# Fitting a minibinder to an acidic carrier domain

How does a small protein grip a surface where water-loving carboxylates lie beside oily side chains and an aromatic ring? That was the problem posed by this site on a carrier domain-containing protein from Actinomycetes. All structures and binding effects described here were predicted by a model, and none is an experimental finding.

The target sequence was: MNATLDELCSILMELGARQDELTPGSRLRSGLGLDSTETAQLELEIEERLHTQVDLWDRHDYSLAELAELVDGEAETEDRDEHRATGGGTR

The starting minibinder, 63 residues long, was: SLRRKADIISTPIDTLIDTGRRVIRAIRAGDEKSAETYIRVYEHIIRMLPKHINLYLADKAAQ

Predicted complex (target, then binder):
Amino acid sequence: MNATLDELCSILMELGARQDELTPGSRLRSGLGLDSTETAQLELEIEERLHTQVDLWDRHDYSLAELAELVDGEAETEDRDEHRATGGGTR
Amino acid sequence: SLRRKADIISTPIDTLIDTGRRVIRAIRAGDEKSAETYIRVYEHIIRMLPKHINLYLADKAAQ
Repeated sequence: MNATLDELCSILMELGARQDELTPGSRLRSGLGLDSTETAQLELEIEERLHTQVDLWDRHDYSLAELAELVDGEAETEDRDEHRATGGGTR
Repeated sequence: SLRRKADIISTPIDTLIDTGRRVIRAIRAGDEKSAETYIRVYEHIIRMLPKHINLYLADKAAQ
């Protein structure tokens, strides 16, 4: 658990989720019932409140834990994006 | 039925239509807060559309 997960829970409660529905394993679509508009709203709130751009249009039914990892990974990508070697050294 | 390229374009458009209907419904109910919220969501989808359209067009141009 982390601050990202806590903020995601706050966002989801503003969307209408009950606090007791919000566990790390809860699925956005199948568990919480988000539709496409609510998913876009979630994407917007993540950008505004967590300052992170995520793309949730792949239809994957993220759990809260998976979403938090996605958000954290995007925030950290700036440091590690150039890790991939151009020549593929050890290939 | 899950063509990734069709989902990139058609799903955002379908979502815009649905979001616009939510704005109308909120206005008719006198719910200004929801109407303003859904307008912000509508604008967000509009902002992300060029990214998806550009990915689609770049992919087609590579044919």

The binder's first helix lay across target Asp35, Ser36, Thr37 and Trp57. Its second followed the target helix from Ala40 to Glu48 and also reached Trp57. In each round a script made one mutation in the template, meaning the best design so far, and the result was compared with that template.

Round 1. Given R22V, the model expected diminished binding. Arg22, in the binder's first helix, had formed a salt bridge with target Asp35 and rested against target Thr37. The short, neutral valine did neither, and binder Asp18 also lost its hydrogen bond to that threonine. The template kept arginine.

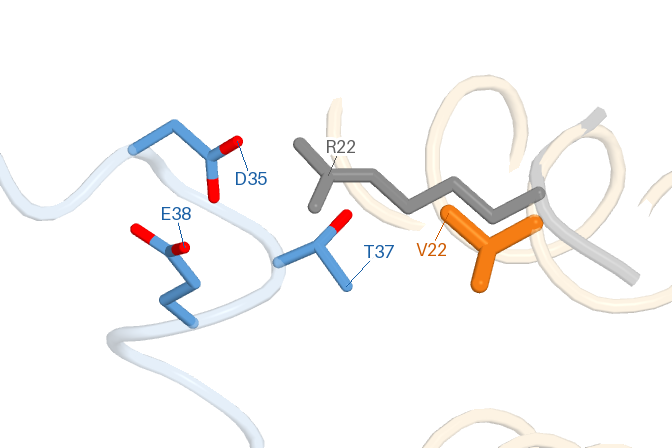
R22V beside target Asp35, Thr37 and Glu38, with the old side chain in gray, the new one in orange and target residues in blue. Each close-up shows one of several predicted models, with close polar atoms joined by dashes; the text counts only contacts that most of the models share.

Round 2. As for D7E, predicted binding ended up about where it had been. Neither acid at this first-helix position made lasting contact with the target. A salt bridge appeared elsewhere, between binder Lys51 and target Asp55, without evident benefit, and the mutation was dropped.

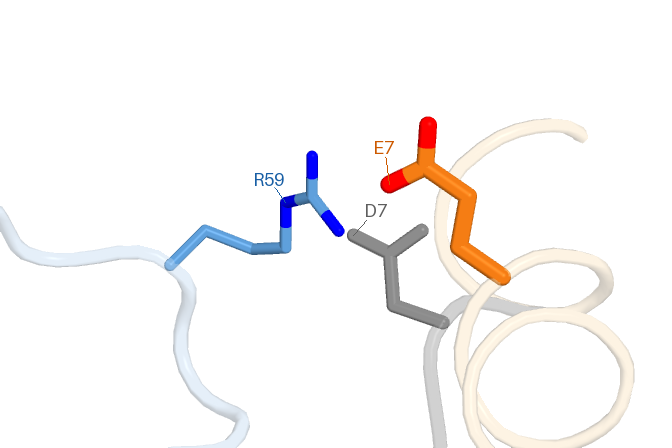
D7E with target Arg59.

Round 3. With R40Q, modelled binding held steady. Arg40, in the binder's second helix, had leaned on target Leu44 and paired with target Glu45 and Glu48, whereas glutamine only grazed the leucine. Perhaps those salt bridges did little more than repay the cost of shedding water. The template stood.

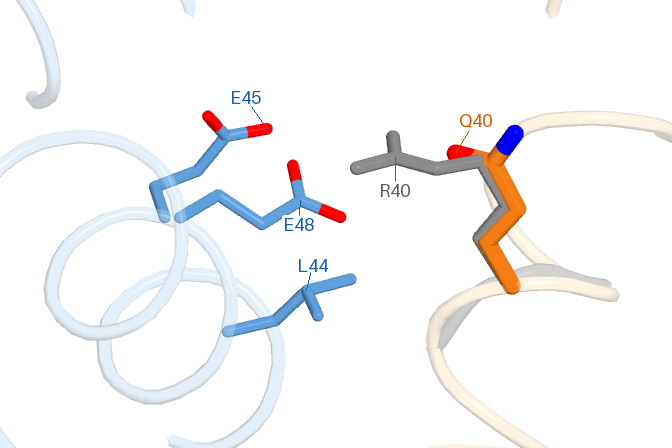
R40Q with target Leu44, Glu45 and Glu48.

Round 4. Given T19W, the model expected greatly diminished binding. Thr19, in the binder's first helix, had nestled against target Thr37 and hydrogen-bonded to it. With tryptophan the binder could not be placed reliably, plausibly because the ring had no room. Threonine stayed.

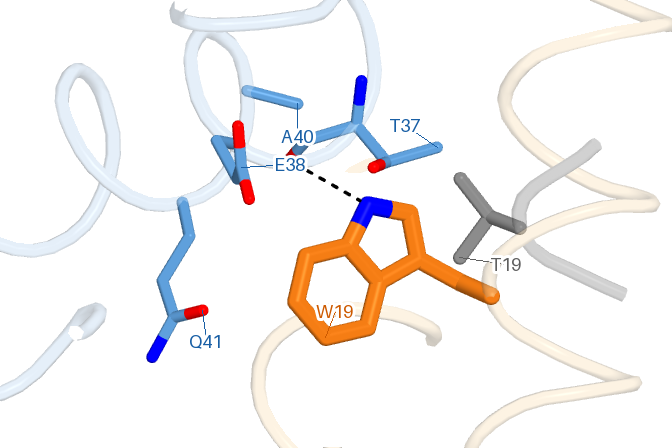
T19W with target Thr37, Glu38, Ala40 and Gln41.

Round 5. As for E36R, the binder was predicted to bind about as well as before. A positive charge might suit an acidic partner, but neither side chain at this second-helix position engaged the target. Binder Asp18 no longer sat near the like charge of target Asp35, to no apparent advantage. The template was unchanged.

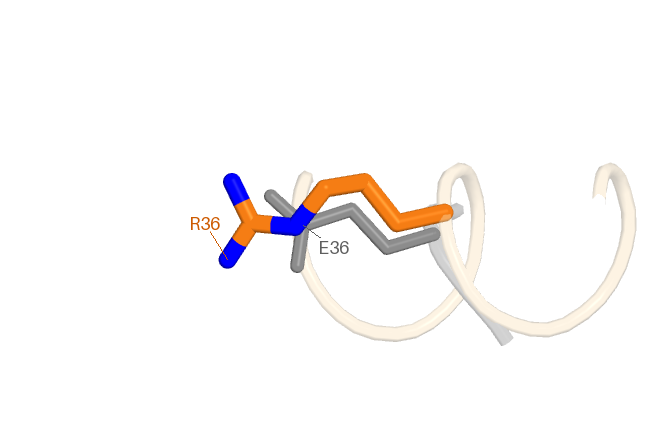
E36R, with no target residue near enough to draw.

Round 6. With T11K, computed binding stayed level. Thr11, in the binder's first helix, had touched target Trp57. Lysine instead lay along target Arg59, near both its positive charge and that of target Arg29. New packing may have offset the repulsion and the lost contact, and the mutation was set aside.

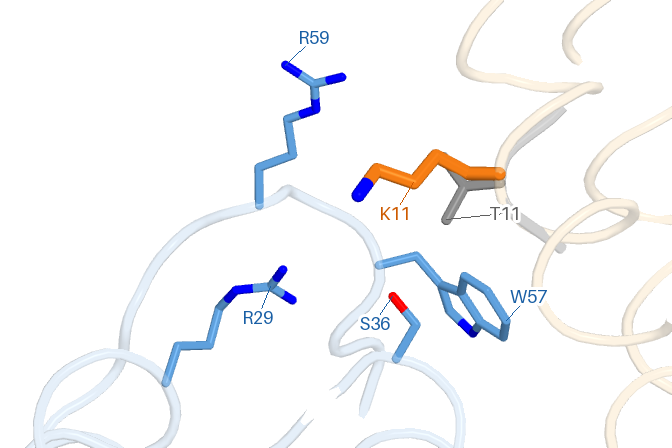
T11K with target Arg29, Ser36, Trp57 and Arg59.

Round 7. Given V41Y, the model expected much weaker binding. Val41, in the binder's second helix, had fitted against target Ala40 and Gln41. Tyrosine left no trustworthy arrangement of the complex, suggesting that the helices met too closely for an aromatic ring. Valine remained.

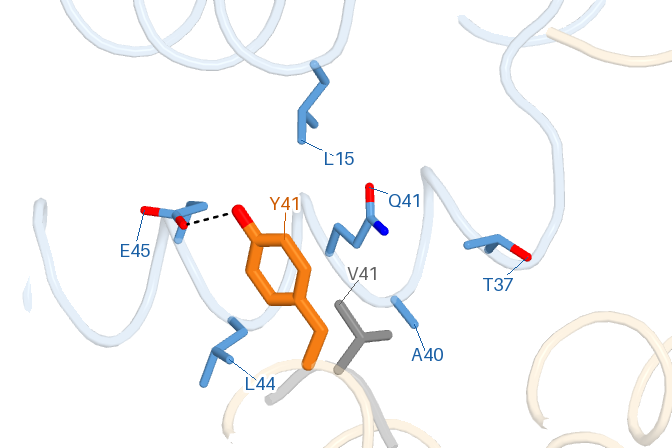
V41Y amid target Thr37, Ala40, Gln41 and Leu44.

Round 8. As for V41T, predicted binding ended up much the same. Threonine, branched like valine and similar in size, preserved the contacts with target Ala40 and Gln41, and the binder's own Thr37 now met that glutamine too. Matching shape probably explained the tolerance, but the template kept valine.

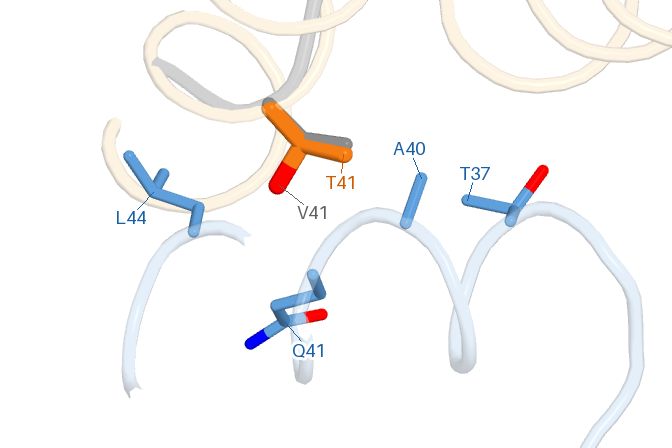
V41T with target Thr37, Ala40, Gln41 and Leu44.

Round 9. With P50I, modelled binding improved. Neither residue at this second-helix position held on to the target. However, binder Met48 now packed against target Asp55 and binder His52 hydrogen-bonded to it, while binder Thr15 slipped off target Trp57. Proline cannot donate a backbone hydrogen bond, so replacing it may have let the helix settle toward the target's loop. This design became the template.

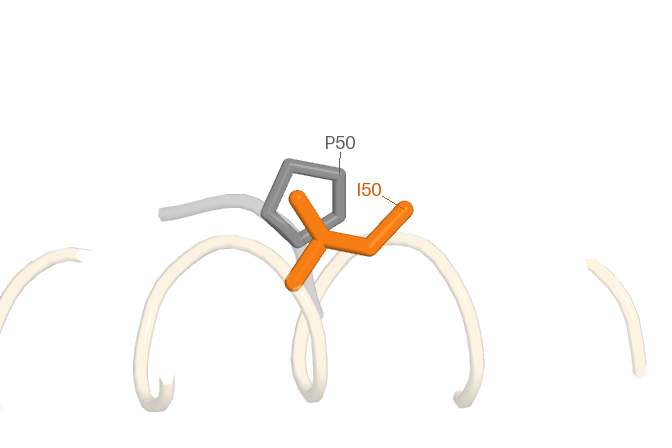
P50I, with no target residue close enough to show.

Round 10. Given R22H, the model expected poorer binding than the new template's. Histidine retained arginine's contact with target Thr37 but, being shorter and mostly uncharged, made no salt bridge to target Asp35. That pointed to the charge pair as the useful feature, and arginine stayed.

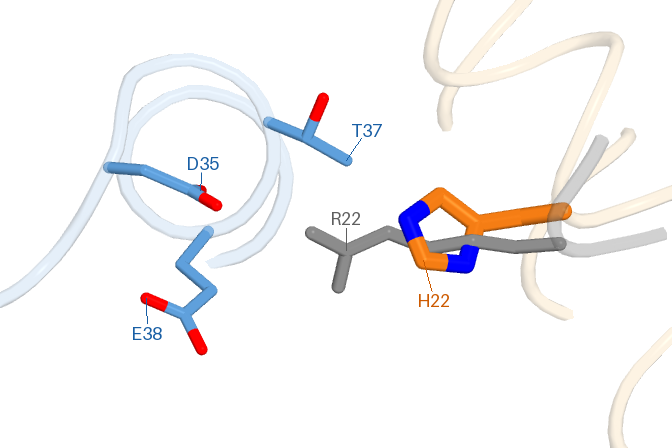
R22H with target Asp35, Thr37 and Glu38.

Round 11. As for T19L, the binder ended up binding worse in the prediction. Leucine still touched target Thr37 but had no hydroxyl for the hydrogen bond. The missing bond, the added bulk or both could have been responsible, as with tryptophan. The mutation was discarded.

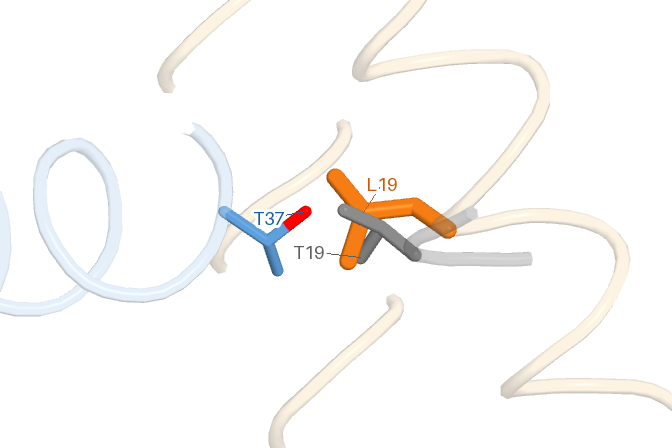
T19L with target Thr37.

Round 12. With V41I, computed binding weakened. Isoleucine kept valine's contact with target Gln41 but lost the one with target Ala40. Even one extra carbon apparently disturbed the fit between the helices, so valine was retained.

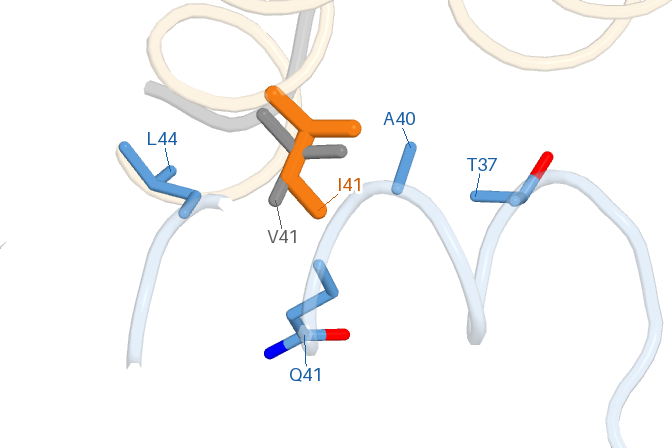
V41I with target Thr37, Ala40, Gln41 and Leu44.

Round 13. Given S1Y, the model expected reduced binding. Neither serine nor tyrosine, in the loop at the binder's amino terminus, had a stable partner on the target. The contacts offered no explanation, and serine stayed.

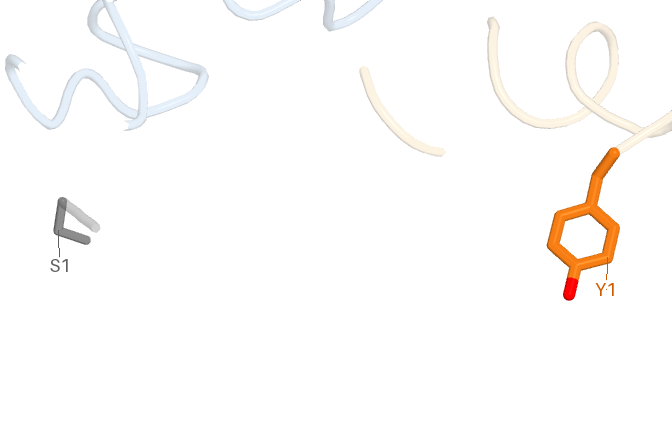
S1Y, with the old binder laid onto the new pose and no target residue near enough to draw.

Round 14. As for V41E, predicted binding ended up far worse. Where valine had sat against target Ala40 and Gln41, glutamate gave no dependable structure for the complex. A longer, charged side chain was probably hard to bury beside an already acidic helix. The template stood.

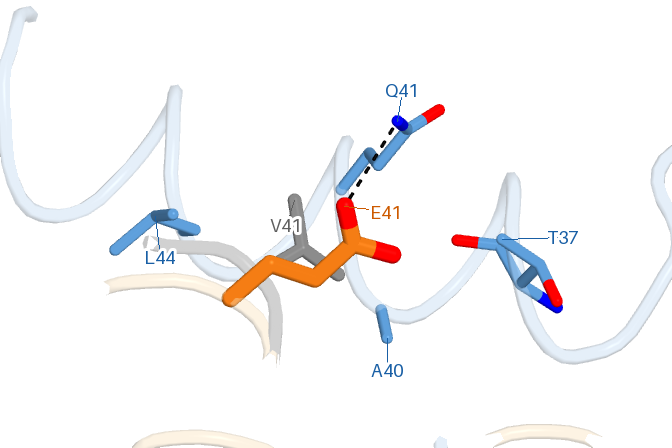
V41E with target Thr37, Ala40, Gln41 and Leu44.

Round 15. With R22S, modelled binding weakened. Serine reached neither target Asp35 nor target Thr37, and binder Asp18 again lost its hydrogen bond. All three replacements had removed the salt bridge, making that the likeliest common cause. Arginine was kept.

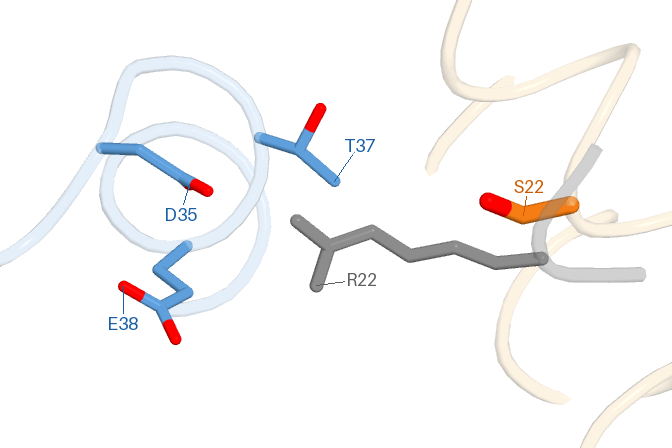
R22S with target Asp35, Thr37 and Glu38.

Round 16. Given R40L, the model expected essentially unaltered binding. In this template, binder Arg40 had paired with target Glu48 and lain against target Leu44. The new leucine merely brushed Leu44, so, as with glutamine, arginine's contacts seemed dispensable. The mutation was not carried forward.

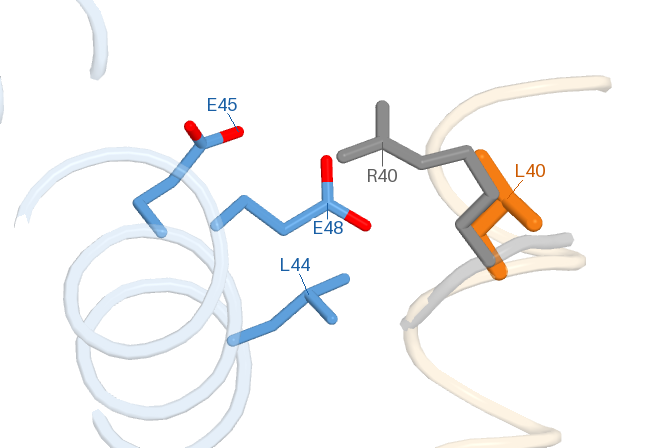
R40L with target Leu44, Glu45 and Glu48.

Round 17. As for D18K, the binder was predicted to hold on about as well as before. Asp18, in its first helix, had hydrogen-bonded to target Thr37 while sitting near the negative charge of target Asp35. Lysine only skimmed target Ser36 and Thr37, while binder Thr15 gained a hydrogen bond to that serine. Gains and losses may have cancelled, and the template was unchanged.

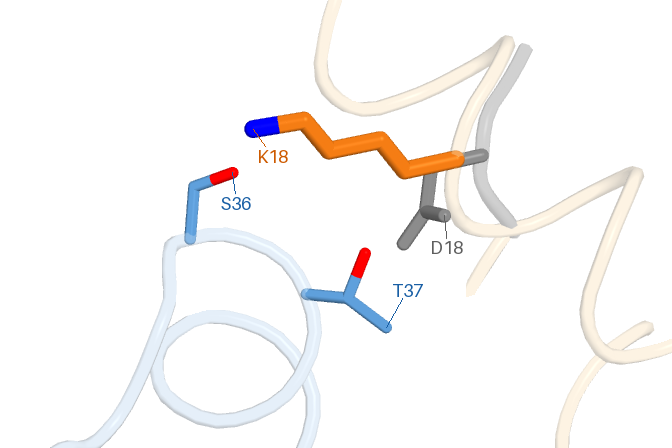
D18K with target Ser36 and Thr37.

Round 18. With P12I, computed binding improved greatly. Isoleucine, in the first helix, lay against target Trp57 as proline had. Binder Thr11 and Thr15 returned to that tryptophan, while binder His52 left it and binder Asp18 was no longer close to target Asp35. A larger nonpolar side chain, a more regular helix or both may have improved the fit around the ring. The mutation was kept.

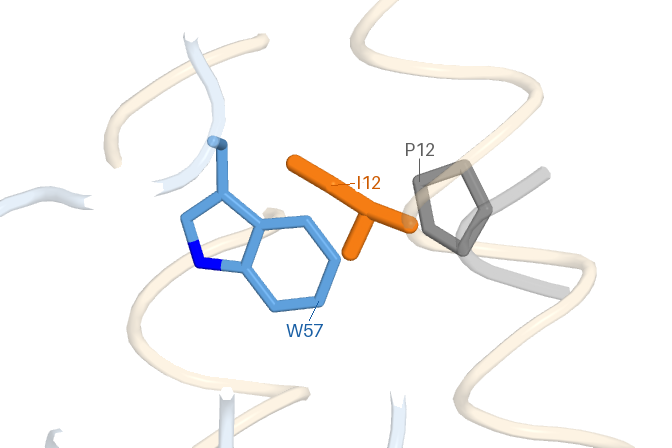
P12I with target Trp57.

The best design overall carried P12I and P50I. It was predicted to bind far better than the starting design, through a confidently modelled interface.

Its sequence was: SLRRKADIISTIIDTLIDTGRRVIRAIRAGDEKSAETYIRVYEHIIRMLIKHINLYLADKAAQ

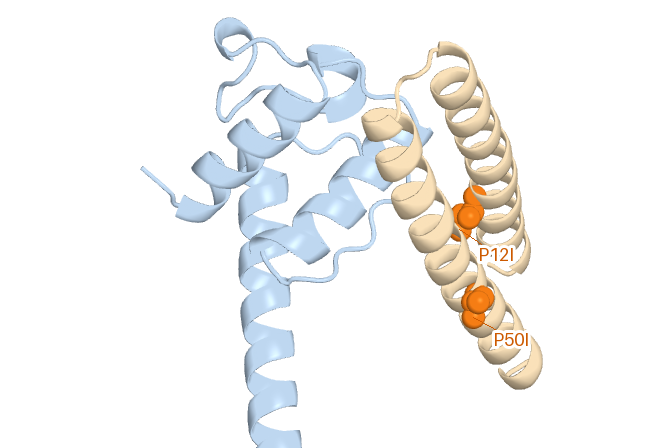
The whole final complex, with the target in pale blue, the binder in pale orange and the side chains changed by P12I and P50I as orange spheres.

So what did this target want from a binder? The predictions favored surrounding target Trp57 with binder Thr11, Ile12, Thr15 and Met48. They preferred isoleucine to proline at binder positions 12 and 50, both in helices, even though position 50 made no direct contact. In the final model, binder Lys51 and His52 also engaged target Asp55, binder His44 hydrogen-bonded to target Glu43, and binder Ile45 covered target Ala40, although none of these residues was varied.

The predictions also favored a long, positive side chain at binder position 22 to reach target Asp35, a small hydroxyl-bearing one at 19 to meet target Thr37, and a neutral, valine-sized one at 41 against target Ala40 and Gln41. Binder positions 11, 18 and 40 tolerated the mutations tried, and simply adding positive charge brought no predicted gain. The changes to avoid, by these predictions, were giving up the salt bridge at 22, adding bulk at 19 or 41, and placing an acid at 41.